The target is a helix-turn-helix domain-containing protein from Clostridium.

Target sequence: MEDYLLSVSDVAKRLDISRNQTYELINRGLIKTLKFKSLKVRNSEINRFLSEYEGKDLSDLDNIRNLDLI

Starting nanobody, numbered sequentially along the chain: QVQLAETGGGLVQPGGARTLSCAASESISGKYDLGWYRQAPGKPRELVAEITTDGETKYGDSLKGRFTISRDNAANTVNLQMNNLAPEDTALYYCNALKEEDYGGTNYWGQGTQVTVSS

Predicted starting complex, target first:
């Protein structure tokens, strides 16, 4: 699997969320970044984030909890 | 330190239309992603619409194409056209500006304007 860099706009599109929500994930440290002229995120960091938060409700980042399927 | 001021809230009949406006205290051209959020009592704040510096838009999933965001960089405003309003659209509507910083993003919020859709 190849690692590469995504802009914040690319991350937002990949996660199908707004740029604002993407910055919320970054600001809270849920997604880690690199700084060149602008912020970049590694593809592998997105995969780590998705793996770590699978099964969680992220609609309120002040109250992250498991999805209640039962 | 941009300051945001919302106008256009109030009481609306079901099926009605309303335009919210947000005035920014400084130039927004090339600096800010802008948006509208709403919060109903007992619910978390949710995205209504976002418009980037490049004019790309993103809408909240529940809006079913009824809302349109636009920005006027010359007037330093962001507007939300709301059509076919229903009681579930009753909420406090907030204007938001987002500026990318070196280490993340900084959000600026307005004080909110109430939209109430009565039966």
């Amino acid at each position: 699997m190849e690692d590469y860099l995504l802009s914040v706009s690319d991350v937002a599109k990949r996660l199908d969320i707004s740029r604002n929500q993407t910055y919320e994930l970054i600001n809270r440290g849920l997604i880690k970044t690199l700084k060149f002229k602008s912020l970049k995120v590694r593809n592998s960091e997105i995969n780590r984030f998705l793996s770590e938060y699978e099964g969680k409700d992220l609609s309120d980042l002040d109250n992250i909890r498991n999805l209640d399927l039962i | 330190q941009v300051q945001l001021a919302e106008t256009g809230g109030g009481l609306v009949q079901p099926g009605g239309a309303r335009t919210l406006s947000c005035a920014a205290s400084e130039s927004i051209s090339g600096k800010y992603d802008l948006g509208w959020y709403r919060q109903a009592p007992g619910k978390p704040r949710e995205l209504v619409a976002e418009i980037t510096t490049d004019g790309e838009t993103k809408y909240g999933d529940s809006l079913k194409g009824r809302f349109t965001i636009s920005r006027d960089n010359a007037a330093n405003t962001v507007n939300l056209q709301m059509n076919n309003l229903a009681p579930e659209d009753t909420a406090l509507y907030y204007c938001n500006a987002l500026k990318e910083e070196d280490y993340g993003g900084t959000n600026y919020w307005g004080q909110g304007t109430q939209v109430t859709v009565s039966s």

Every structure and outcome here is a computer prediction, with nothing measured in a lab.

Q: The starting nanobody is our first reference. What happens with lysine in place of its Leu98, a CDR3 residue that rests against the target's Asn20 and Tyr23?

A: The mutation is predicted to be deleterious, and the candidate has no reliable docked position. A charged side chain probably suits this helical surface poorly, especially near the target's positive Arg19.

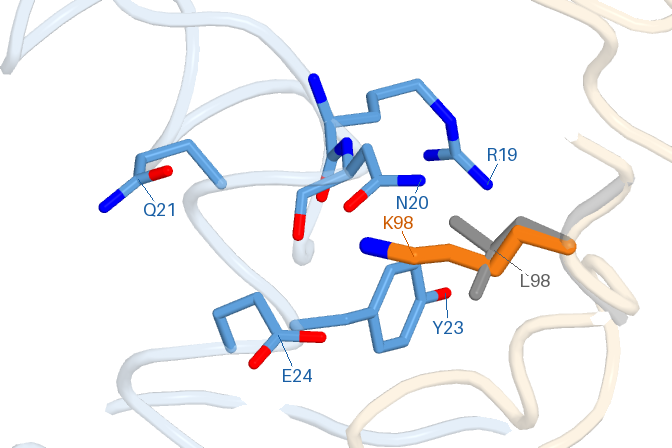
Lysine in place of Leu98, overlaid on the reference pose near target Arg19, Asn20 and Tyr23, with the old side chain gray, the new one orange and the target blue. Each close-up shows one of several predicted models, with close polar atoms joined by dashes; only those that persist from model to model count as bonds in the text.

Q: What about serine in place of Glu101, which only grazes the target's Leu39 from CDR3?

A: This is expected to help, and the candidate becomes the reference. Ser101 makes no lasting contact, but the binder's Pro44 now meets target Ser59 and its Tyr103 meets target Lys35, while some packing around target residues 18 to 20 is lost. Shedding an unpaired charge may let the loop settle differently.

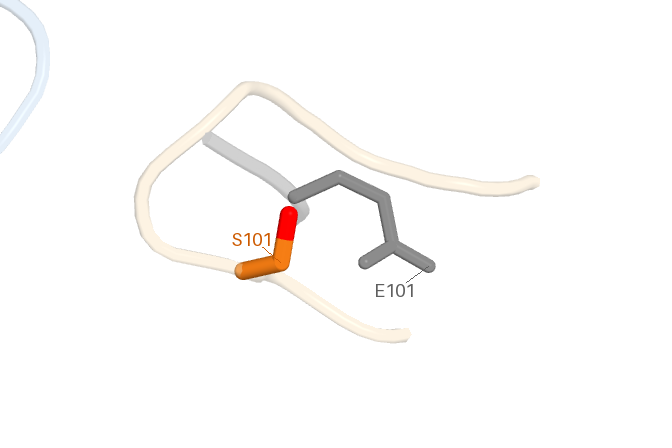
Serine in place of Glu101, with no target residue close enough to draw.

Q: Lys31 in CDR1 has no stable contact with the target. Does isoleucine in place of Lys31 matter?

A: It is predicted to be neutral, so the reference stays. Isoleucine makes no stable contact either, which probably explains the indifference.

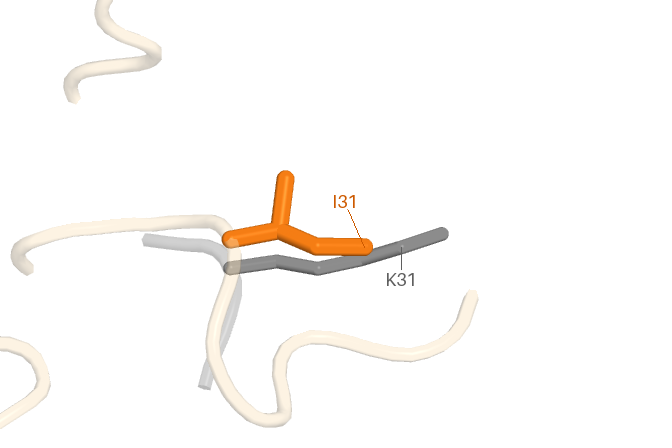
Isoleucine in place of Lys31, with no target residue in range.

Q: In CDR1, Asp33 forms a salt bridge with target Arg19, and in CDR3 the backbone of Gly105 hydrogen-bonds to target Asn27. How does a candidate fare with tryptophan in place of Asp33 and proline in place of Gly105?

A: The pair is expected to hurt badly, leaving no trustworthy pose. Tryptophan cannot form the salt bridge, and proline restricts the backbone and lacks an amide hydrogen. Either could be responsible.

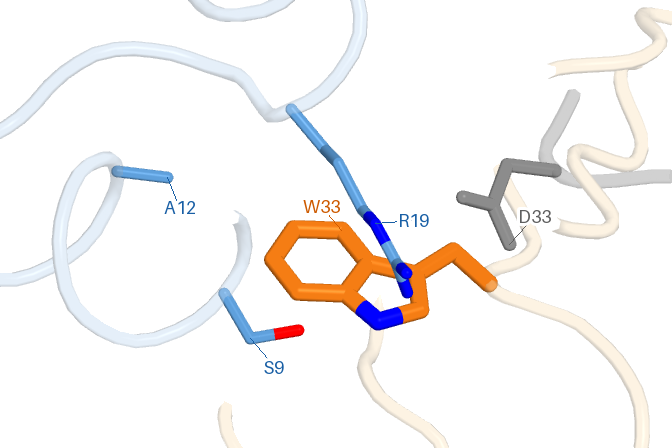
Tryptophan in place of Asp33, beside target Ser9, Ala12 and Arg19.

Q: Glu56 in CDR2 has a salt bridge to target Lys13, while Asp102 in CDR3 brushes target Lys35, Lys37 and Leu39. What comes of glycine in place of Glu56 with asparagine in place of Asp102?

A: Together they are predicted to be beneficial, and both enter the reference. Gly56 loses the bridge, and Asn102 only skims Lys35 and Leu39. Binder residues Thr52, Lys58 and Leu98 gain packing on target Arg19, Ser18 and Asn20 respectively, while framework residues Tyr37 and Pro44 lose contacts. The nanobody seems to shift slightly, though this candidate cannot tell us which mutation helps.

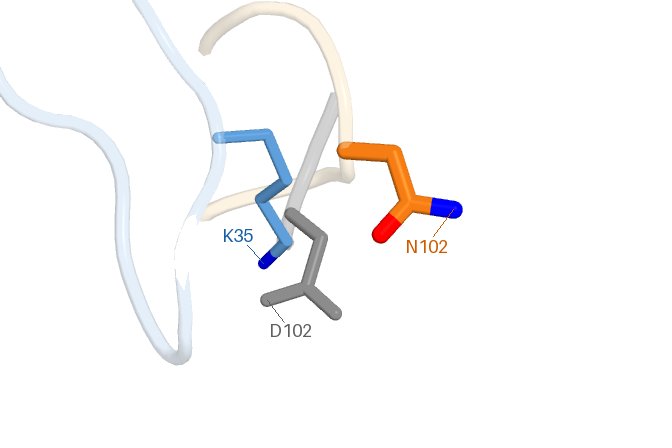
Asparagine in place of Asp102 near target Lys35, with the old binder overlaid on the new pose.

Q: Given its light touch on target Lys35 and Leu39, what does glutamate in place of Asn102 do?

A: The prediction is deleterious, and Asn102 stays. Glu102 lies against Lys35 without forming a salt bridge. The framework contacts return, and the packing just gained by Thr52, Lys58 and Leu98 disappears. That may be a poor trade when the new charge goes unpaired.

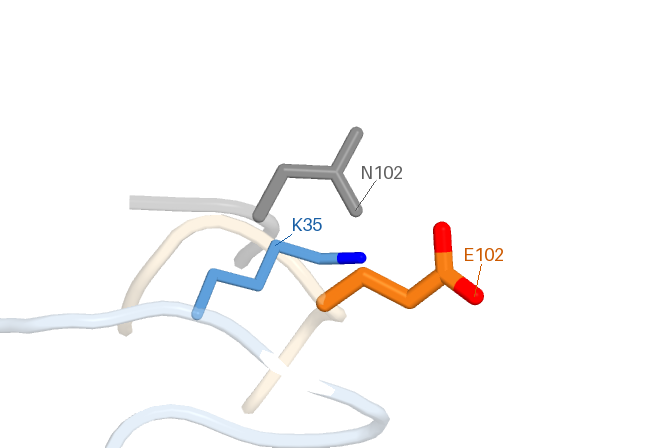
Glutamate in place of Asn102 near target Lys35, with the old binder overlaid on the new pose.

Q: Asn107 in CDR3 hydrogen-bonds to target Asn20. How about serine in place of Asn107?

A: No real change is expected, and the reference is kept. Serine's hydroxyl preserves the bond, so a smaller polar group appears sufficient. Elsewhere, gains by the binder's Tyr37 and Pro44 accompany losses by its Thr52, Lys58 and Asn96.

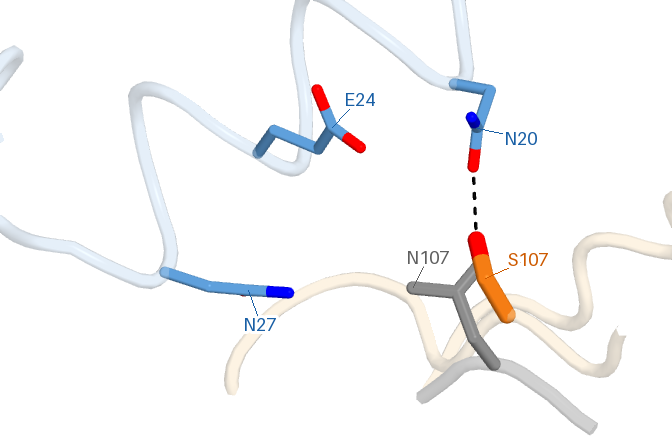
Serine in place of Asn107, beside target Asn20, Glu24 and Asn27.

Q: Suppose serine in place of Asn107, the partner of target Asn20, comes with glutamate in place of Gly56, which has no stable contact. What then?

A: This candidate is expected to hurt and is set aside. Ser107 keeps its bond and Glu56 regains the bridge to target Lys13, but the binder's Glu50 loses a hydrogen bond to the backbone of Asn20. Since serine alone is neutral, Glu56 is the likely cause. Its bridge may pull CDR2 away from a better fit.

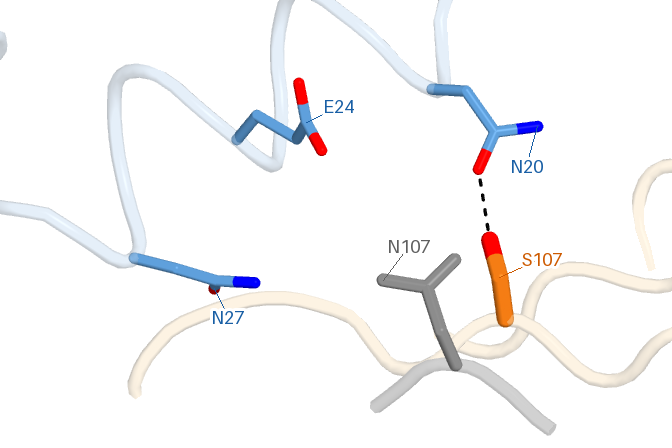
Serine in place of Asn107 in this double mutant, with target Asn20, Glu24 and Asn27.

Q: Glu100 in CDR3 lies against target Tyr23, Ser38 and Leu39, hydrogen-bonding to Tyr23 and the Leu39 backbone. What is the effect of proline in place of Glu100?

A: It is predicted to be strongly deleterious. Of those contacts, Pro100 keeps only the packing on Tyr23. Its short ring has neither glutamate's reach nor its carboxylate, so the loop probably loses an anchor.

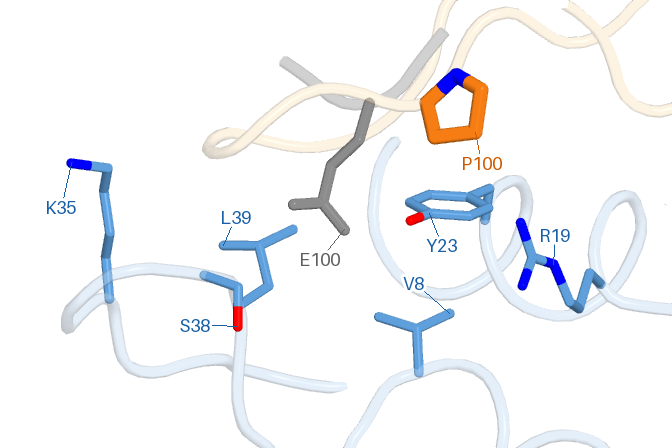
Proline in place of Glu100, among target Arg19, Tyr23, Ser38 and Leu39.

Q: And if proline in place of Glu100, with those same contacts at stake, is joined by aspartate in place of Asn102, which skims target Lys35 and Leu39?

A: Again the mutations are expected to hurt greatly. Asp102 forms a salt bridge with Lys35, but Pro100 still touches only Tyr23. The bridge apparently cannot make up for the lost hydrogen bonds.

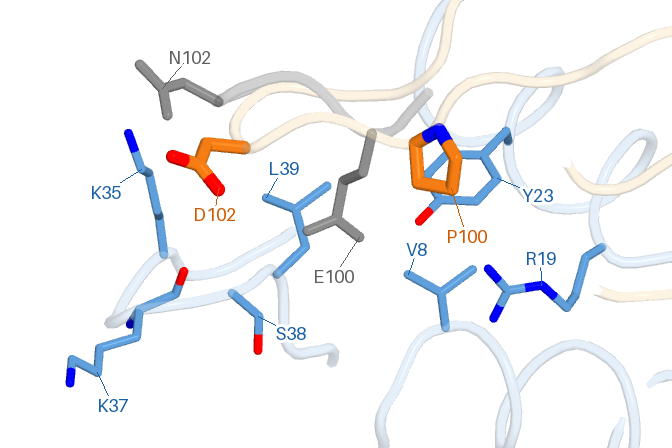
Proline in place of Glu100 and aspartate in place of Asn102, near target Tyr23, Lys35 and Leu39.

Q: Glu50 in CDR2 presses against target Ser18 and Arg19 and hydrogen-bonds to the backbone of Arg19 and Asn20. Tyr103 in CDR3 grazes target Ile26, Asn27 and Leu39. What follows from serine in place of Glu50 and threonine in place of Tyr103?

A: The result is predicted to be severely deleterious, with no dependable pose. A carboxylate suits the exposed backbone amides at the start of a helix, and serine is probably too short to reach them. Shrinking Tyr103 may also contribute.

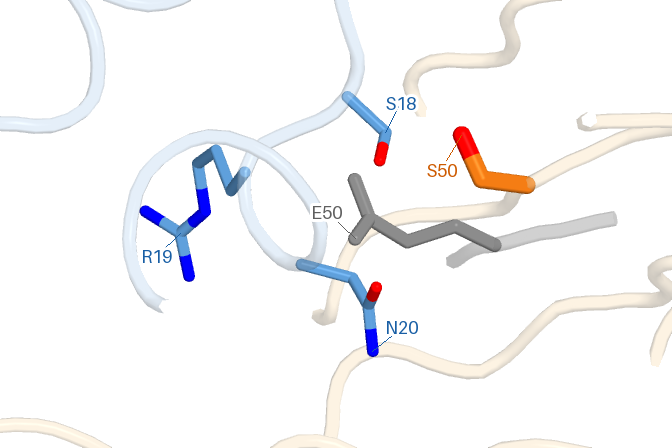
Serine in place of Glu50, beside target Ser18, Arg19 and Asn20.

Q: Lys99 in CDR3 makes no sustained contact with the target. What does arginine in place of Lys99 bring?

A: Although the charge is unchanged, it is expected to hurt a great deal. Arg99 makes no sustained contact either, and the binder's Thr52, Lys58 and Leu98 lose packing as its framework gains contacts. Similar shifts occur in milder outcomes, so the contacts do not explain this one.

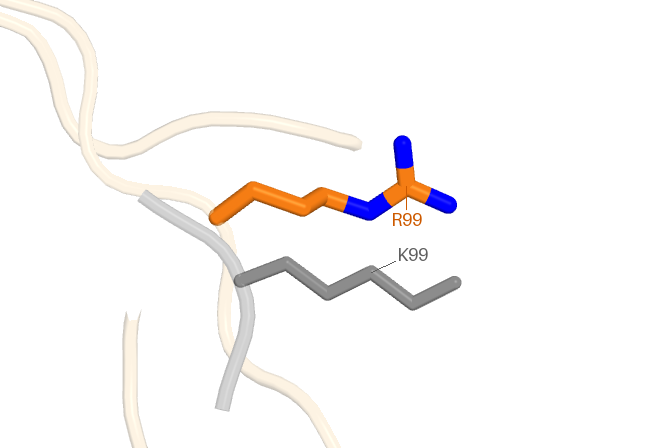
Arginine in place of Lys99, with no target residue near enough to show.

Q: Leu98 sits on target Asn20 and Tyr23, and the Gly105 backbone bonds to target Asn27. How do phenylalanine in place of Leu98 and isoleucine in place of Gly105 fare?

A: They are predicted to be highly deleterious, and no convincing complex emerges. Both add bulk against the target helix, so crowding is plausible, but the blame cannot be divided.

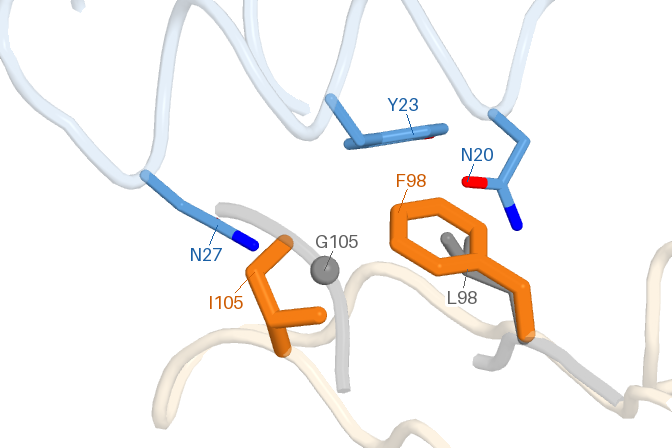
Phenylalanine in place of Leu98 and isoleucine in place of Gly105, overlaid on the reference pose by target Asn20, Tyr23 and Asn27.

Q: Thr52 in CDR2 leans on target Arg19, and Asn102 lightly touches target Lys35 and Leu39. What about serine in place of Thr52 plus aspartate in place of Asn102?

A: Expect this pair to hurt sharply, as the docking becomes uncertain. Serine lacks a methyl group that may support Arg19. Aspartate is present in earlier well-docked designs, which casts some suspicion on Ser52, but neither mutation is tested alone.

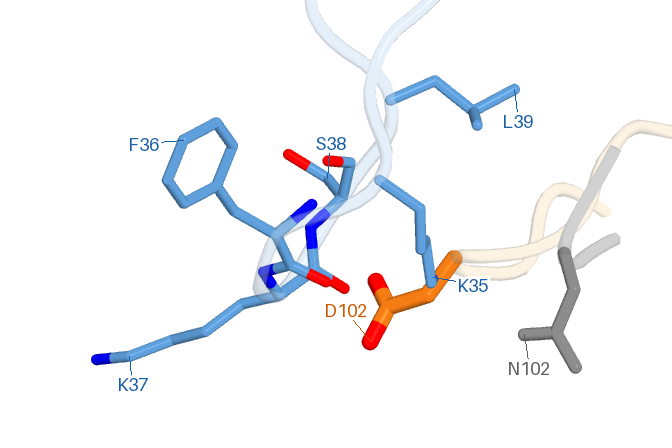
Aspartate in place of Asn102, overlaid on the reference pose near target Lys35, Lys37 and Leu39.

Q: Lys58 in CDR2 forms a salt bridge with target Asp16 and lies along Ile17 and Ser18. What happens with arginine in place of Lys58, together with glutamine in place of Leu98, the residue on target Asn20 and Tyr23?

A: A large deleterious effect is predicted, with no reliable pose. Arginine's broader tip may fit the target loop poorly, or glutamine may be too polar for leucine's spot.

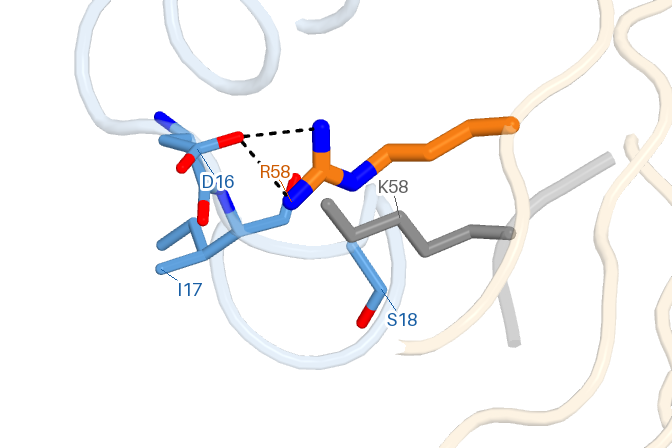
Arginine in place of Lys58, beside target Asp16, Ile17 and Ser18.

Q: Asn102 skims target Lys35 and Leu39, and Asn107 bonds to target Asn20. What results from combining glutamate in place of Asn102 with serine in place of Asn107?

A: The combination is predicted to be beneficial and becomes the reference, even though the first mutation hurts alone and the second is neutral. Glu102 now forms a salt bridge with Lys35, and Ser107 keeps the bond to Asn20. The binder's Tyr37 and Pro44 regain contacts, while its Thr52, Lys58 and Asn96 lose some. Perhaps the smaller serine lets CDR3 sit where glutamate can pair its charge.

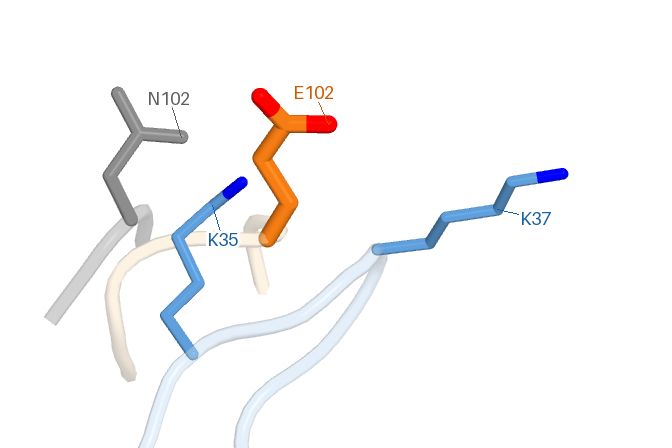
Glutamate in place of Asn102 near target Lys35 and Lys37, with the old binder overlaid on the new pose.

That candidate is the best overall, carrying Gly56, Ser101, Glu102 and Ser107. It is predicted to be far better than the start, with a confidently modelled interface.

Final sequence: QVQLAETGGGLVQPGGARTLSCAASESISGKYDLGWYRQAPGKPRELVAEITTDGGTKYGDSLKGRFTISRDNAANTVNLQMNNLAPEDTALYYCNALKESEYGGTSYWGQGTQVTVSS

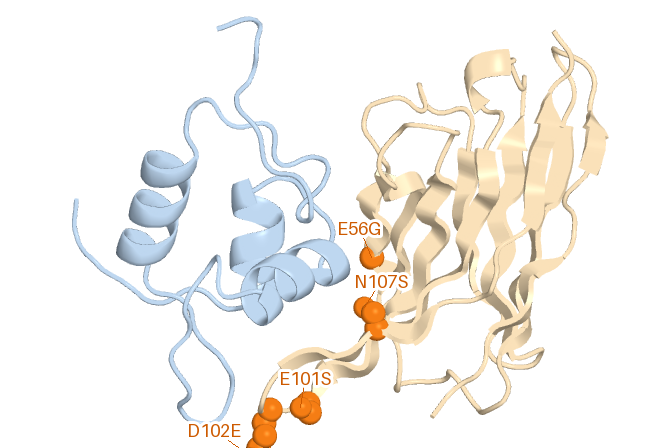
The final complex, with the target pale blue, the binder pale orange and the side chains that differ from the start as orange spheres.

So what does this target want? The predictions favor a close fit along its helix from Arg19 to Asn27, with acidic binder residues around Arg19: Asp33 for a salt bridge, Glu50 for the helix backbone and Glu100 to reach Tyr23 as well. They favor a medium-sized nonpolar leucine at binder position 98, glycine at 105 against target Asn27, and a small hydrogen-bonding side chain at 107 for target Asn20. At the edges, the binder's Lys58 pairs with target Asp16, and its Tyr37 and Pro44 add framework contacts. Support for Asp33, Glu50, Lys58 and Gly105 comes only from contacts and double mutants.

The predictions also favor glycine at binder position 56, serine at 101, and glutamate at 102 provided Ser107 accompanies it. They argue against lysine at 98, arginine at 99, proline at 100, and restoring the salt bridge to target Lys13.